A helical minibinder against a bacterial GIY-YIG domain-containing protein

The starting design was a 90-residue minibinder that rested its second and third helices against a mostly helical patch of the target, a bacterial GIY-YIG domain-containing protein.

Starting design: DNKLERMIRASKRARRIARKILRILKGNDEADAQEAKKLLRALVGLLNVMIDFLENISEDEVDEEDSQTLIGIIAEDMAPIIRKIIRVIQ

Target: MEYFVYYIYSKKLDKFYIGKTNDLRRRLKEHNNGEEKYTQKGAPWLLIGYIEYKNNNEATKSELKLKKAKNPKYVNWYIKTYGKNTI

Binder residues L46, V49, I73 and I81 gathered around the target's aromatic pair, Y74 and W77, and binder A42 made a backbone hydrogen bond to W77. The binder's D52 formed a salt bridge with target K73, while its E76 and D77 paired with target K65. Every structure, gain, loss and neutral result here is a computational estimate, not a measurement.

In round 1, G45Y with E76Q sharply lowered predicted binding. Binder G45 had only grazed target W77, and E76 had paired with target K65. Tyrosine may have crowded the tryptophan while glutamine gave up the charge, but the variant had no reliable pose in which to check this.

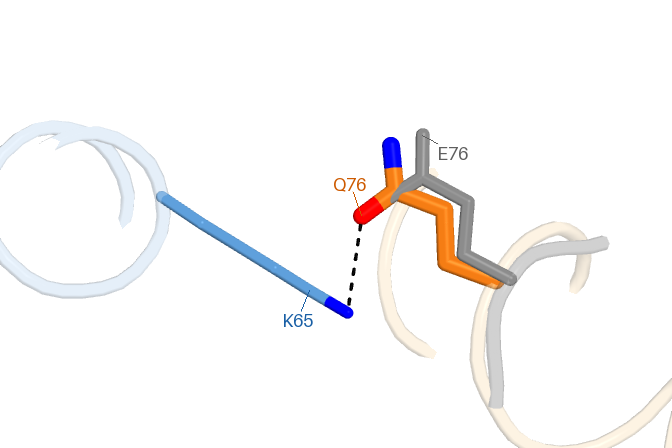
E76Q beside target K65, with the old side chain in gray, the new one in orange and target residues in blue. In every panel, a dashed line is a polar contact in that particular model; the description keeps to bonds found in a majority of the models.

In round 2, V49R with D77F was a large step backward in predicted binding. Binder V49 had touched target K73, Y74 and W77, and D77 had bonded to target K65 and Y74. No dependable pose emerged. Arginine plausibly brought like charge near K73, and phenylalanine could not replace the aspartate's polar bonds.

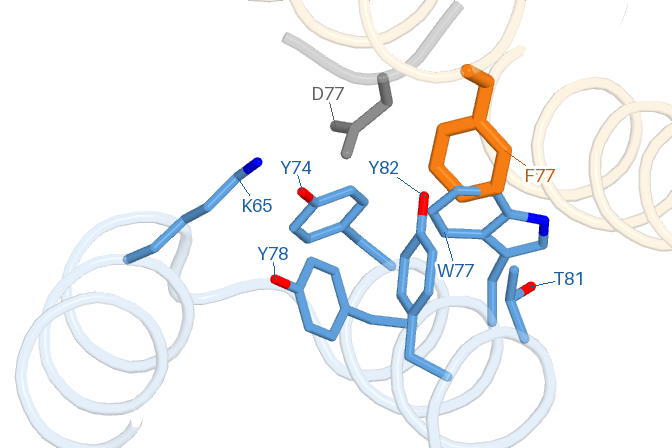
D77F overlaid on the earlier pose, among target K65, Y74, W77, Y78 and Y82.

When introduced in round 3, D77M and I81M greatly improved predicted binding. Binder position 77 lost its bonds to target K65 and Y74, and the methionine lay against target W77, Y78 and Y82, while M81 kept the contact with W77. Elsewhere, binder D66 gained a salt bridge to target K70 and binder L70 reached target A69 and N71, although V49 stopped packing against W77 and E76 against K65. Long, flexible side chains may have suited the aromatic cluster, but neither substitution was tested alone. Both were carried forward.

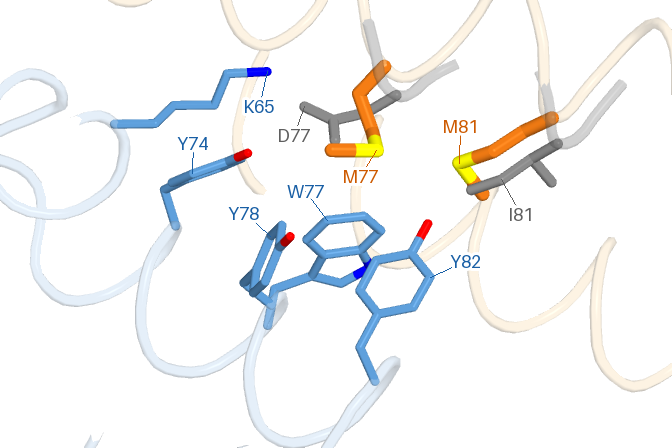
D77M and I81M with target K65, Y74, W77, Y78 and Y82.

In round 4, D66T with L70V lowered computed binding steeply and left the binder's placement uncertain. Threonine lacked the charge that D66 had offered target K70, and valine was probably too short to span target A69, N71 and Y74 as leucine had.

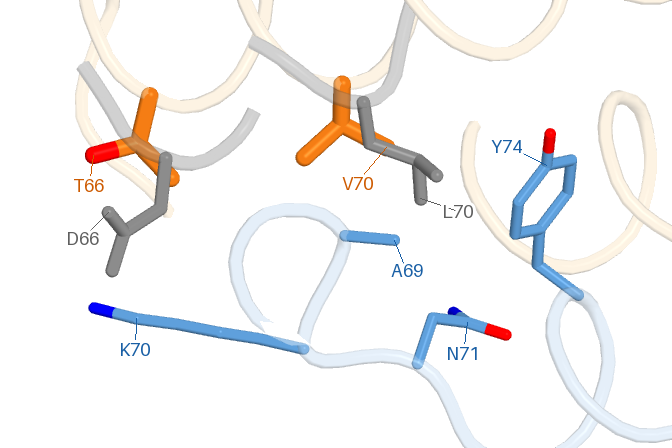
L70V and D66T overlaid on the earlier pose, near target A69, K70, N71 and Y74.

In round 5, I21L with M77D fell far behind the best design so far in predicted binding. The aspartate regained its bonds to target K65 and Y74 but no longer reached Y78 and Y82, and the contacts gained by binder D66 and L70 in round 3 disappeared. Binder position 21 had no steady target contact either way, which pointed toward position 77, though an effect of I21L on the fold remained possible.

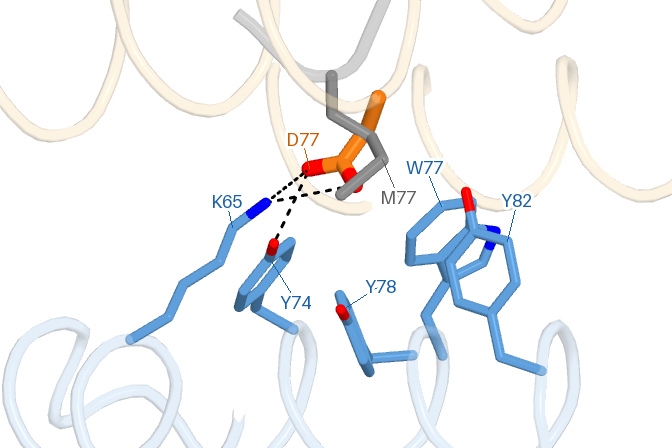
M77D with target K65, Y74, W77, Y78 and Y82.

Introduced in round 6, G45L and L46V severely impaired modelled binding. Binder G45 had sat at the edge of target W77, with L46 against both Y74 and W77. The variant could not be placed reliably. The pair may have added bulk where there was little room and removed it where the rings needed cover.

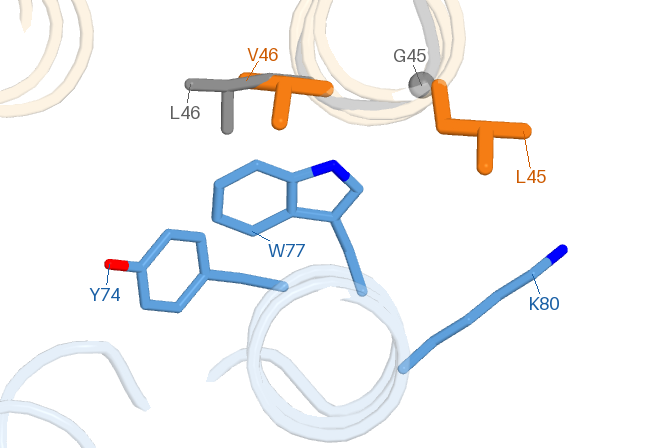
L46V and G45L overlaid on the earlier pose, near target Y74, W77 and K80.

In round 7, L70Q with I74V greatly lowered predicted binding, leaving no trustworthy pose. Both original binder residues had leaned on target Y74, and L70 also on target A69 and N71. A polar amide and a shorter side chain probably made a poorer hydrophobic seat for the tyrosine.

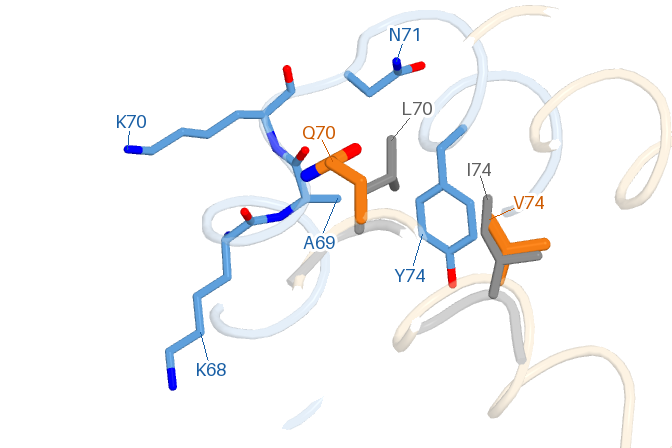
L70Q and I74V overlaid on the earlier pose, near target A69, N71 and Y74.

In round 8, L46F with I73N was a major setback for computed binding. Binder I73 had lain across target K65, K68, A69 and Y74, and L46 against target Y74 and W77. No clear pose remained. Asparagine offered less nonpolar surface, and a rigid phenyl ring may have fitted poorly in the leucine's space.

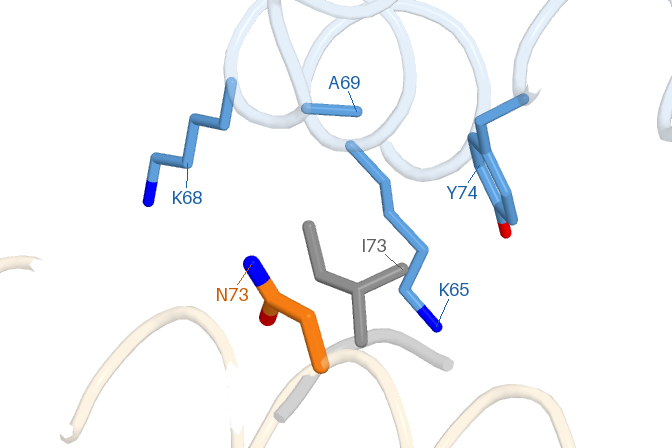
I73N overlaid on the earlier pose, near target K65, K68, A69 and Y74.

When made in round 9, A42V and D66V strongly impaired predicted binding, and the complex was left unresolved. Binder A42 had hydrogen-bonded to target W77 through its backbone, a close approach that branched valine might hinder. Valine at binder position 66 could not pair with target K70.

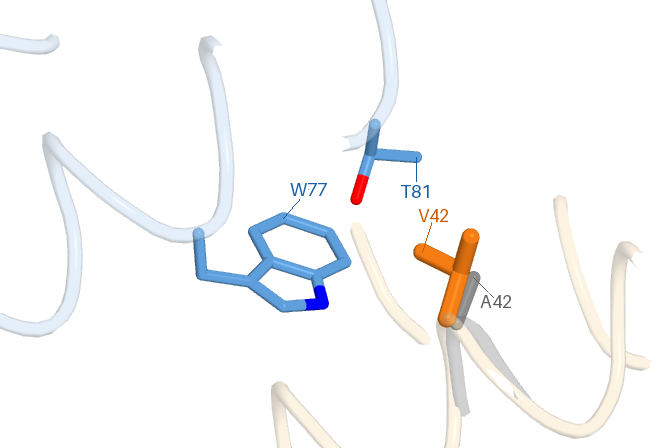
A42V overlaid on the earlier pose, beside target W77 and T81.

In round 10, L46H with L70E cut modelled binding sharply. Both binder leucines had touched target Y74, and their replacements had no dependable placement. Burying polar or charged groups costs them their water, which may explain why this pair was a poor match for the aromatic patch.

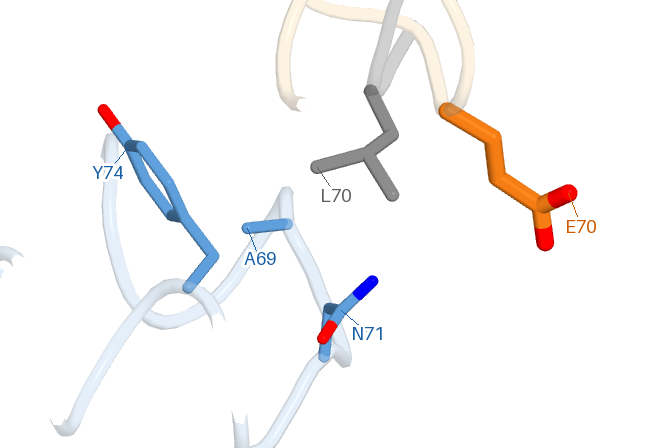
L70E with target A69, N71 and Y74.

In round 11, E5Q with M77E was an improvement in predicted binding over the best design so far. Binder E77 kept methionine's packing against target W77, Y78 and Y82, and added a salt bridge to target K65 and hydrogen bonds to Y74 and Y82. One carbon longer than aspartate, glutamate appeared to combine reach with charge. Binder position 5 had no steady target contact, although a contribution from it could not be excluded. Both substitutions were carried forward.

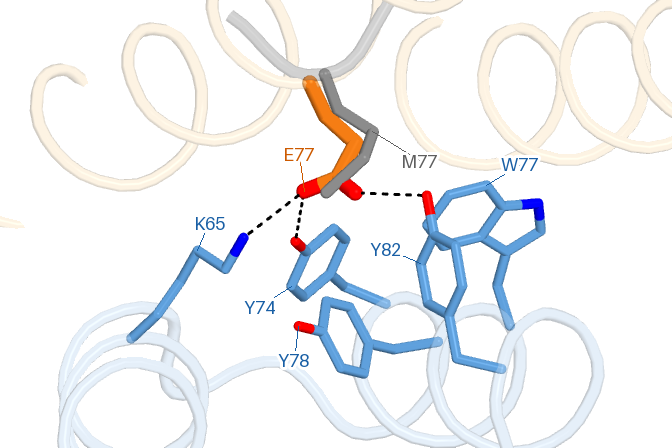
M77E with target K65, Y74, W77, Y78 and Y82.

Introduced in round 12, N56D and I89L greatly impaired computed binding and left no reliable pose. Neither binder position had been in steady contact with the target, so the contacts did not explain the loss.

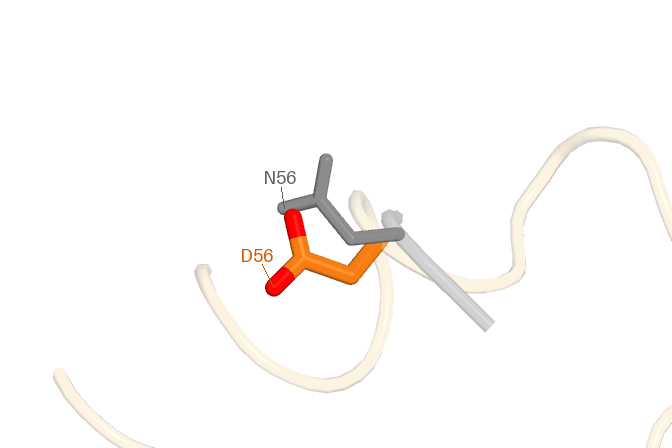
N56D, with no target residue close enough to be drawn.

In round 13, A14D with E77D kept predicted binding about steady. Binder position 14 stayed out of the interface. Binder D77 retained the salt bridge to target K65 and the hydrogen bond to Y74, but lost the aromatic packing and the bond to Y82. Glutamate's extra contacts therefore seemed dispensable in this setting. The best design so far was retained, with E77.

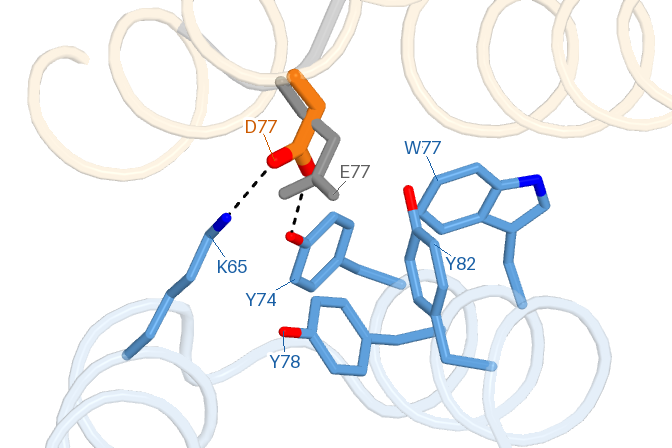
E77D with target K65, Y74, W77, Y78 and Y82.

In round 14, S11N with E77D was a large step backward in predicted binding, with no clear pose. Binder S11 had made no lasting target contact. Because shortening E77 had been tolerated alongside A14D, suspicion fell on S11N or the combination. Asparagine is a poor helix former and may have disturbed the first helix.

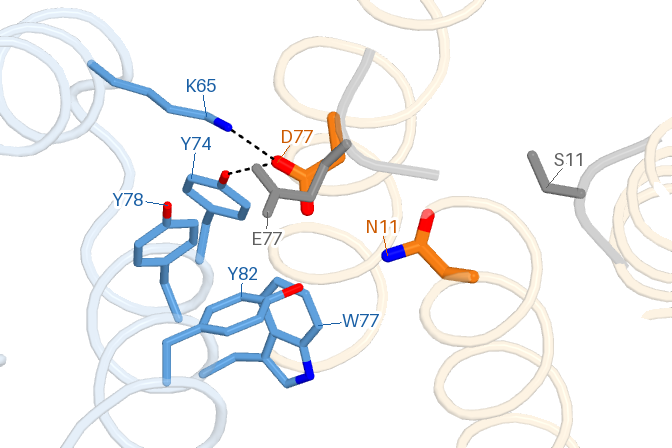
E77D and S11N, shown with target K65, Y74, W77, Y78 and Y82.

When made in round 15, E55R and A75Q severely impaired modelled binding. Neither binder residue had touched the target consistently, and the variant could not be placed, so contacts offered no explanation. Added positive charge may have been unfavorable near a lysine-rich site.

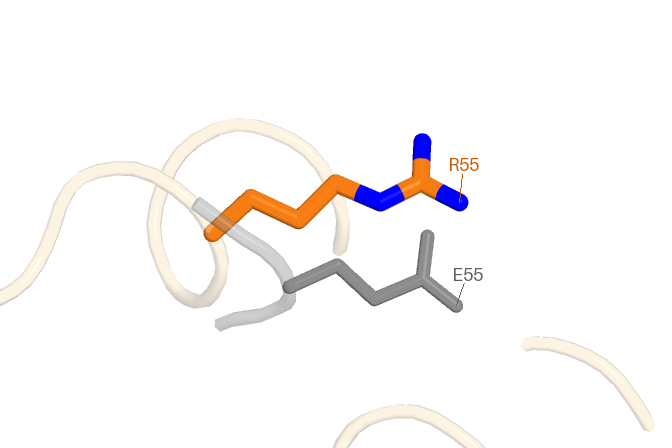
E55R, with no target residue near enough to be shown.

In round 16, I21L with D52S greatly lowered predicted binding and left the pose uncertain. Binder D52 had rested against target K73 and formed a salt bridge that serine could not supply. However, I21L, away from the interface, had also been part of the loss in round 5, so the missing charge was only one possible cause.

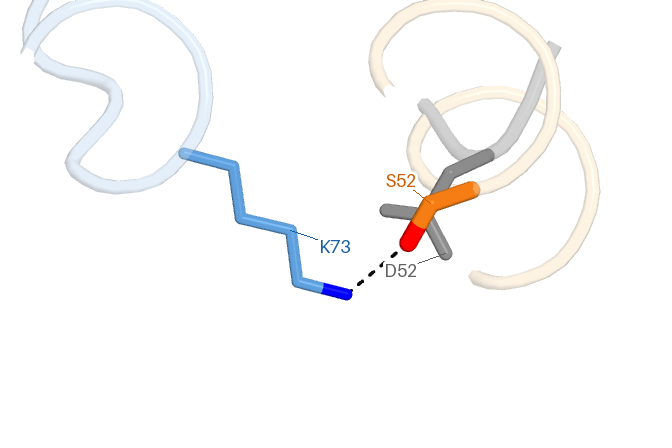
D52S beside target K73.

In round 17, D52A with F53R fell far short of the best design so far in computed binding. Alanine removed the partner of target K73, and binder F53 had only brushed target N71. No dependable pose was found. Losing an acid and adding an arginine next door plausibly turned attraction to K73 into repulsion.

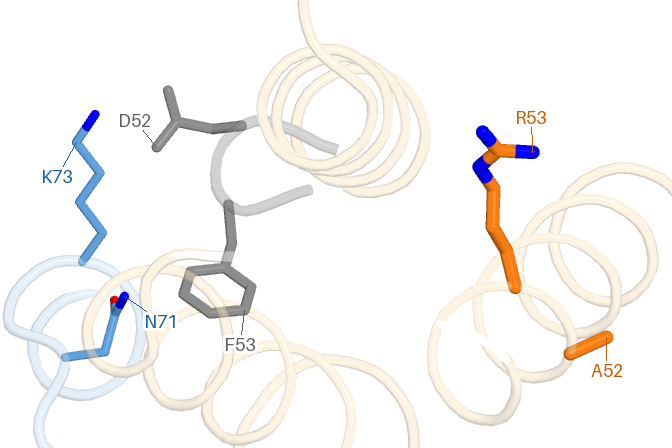
D52A and F53R overlaid on the earlier pose, near target N71 and K73.

Introduced in round 18, G45W and V49Q strongly impaired predicted binding, leaving no reliable placement. Tryptophan at binder position 45 may have crowded target W77, as suspected for tyrosine and leucine. Glutamine also put a polar group where binder V49 had met target K73 and Y74.

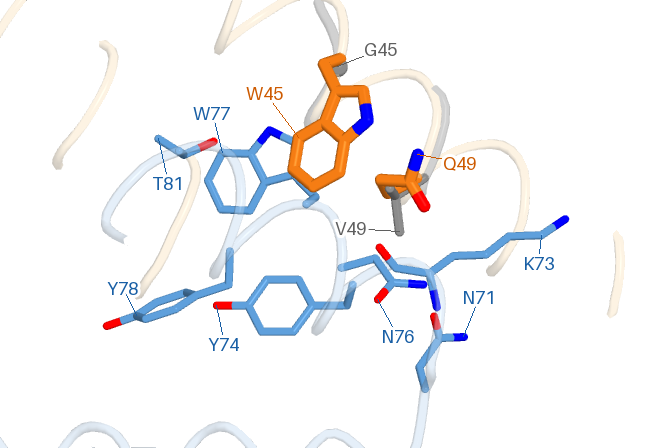
V49Q and G45W overlaid on the earlier pose, near target K73, Y74 and W77.

The best design overall came from round 11. It differed from the start by E5Q, D77E and I81M, had a confidently modelled interface, and was predicted to bind far better.

Final design: DNKLQRMIRASKRARRIARKILRILKGNDEADAQEAKKLLRALVGLLNVMIDFLENISEDEVDEEDSQTLIGIIAEEMAPMIRKIIRVIQ

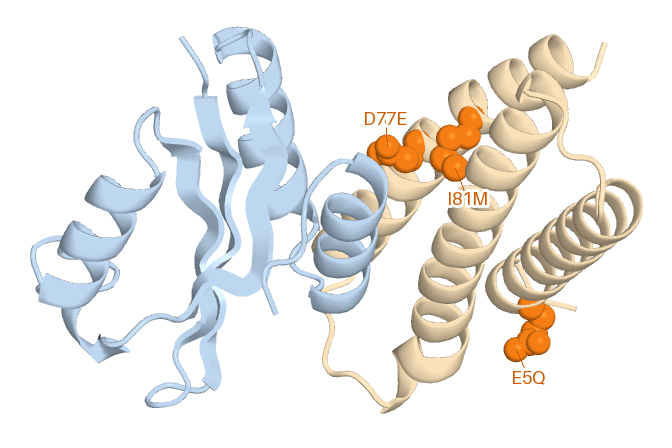
The whole final complex, with the target in pale blue, the binder in pale orange and the side chains that differ from the start as orange spheres.

The predictions favored a hydrophobic cradle for target Y74 and W77, built from binder L46, V49, L70, I73, I74 and M81, with small residues at binder positions 42 and 45 beside the tryptophan. Around it they favored acids facing lysines: binder D52, D66 and E77 with target K73, K70 and K65, respectively. At binder position 77, glutamate joined polar bonds with packing against target W77, Y78 and Y82, although aspartate did about as well in one setting.

The predictions disfavored variants with bulk at binder position 45, shorter or more polar residues in the cradle, lost acids at positions 52 and 66, or new arginines along the second helix. Substitutions outside the interface were not reliably harmless either. Since all substitutions came in pairs, these preferences are firmer for the surface as a whole than for any single position.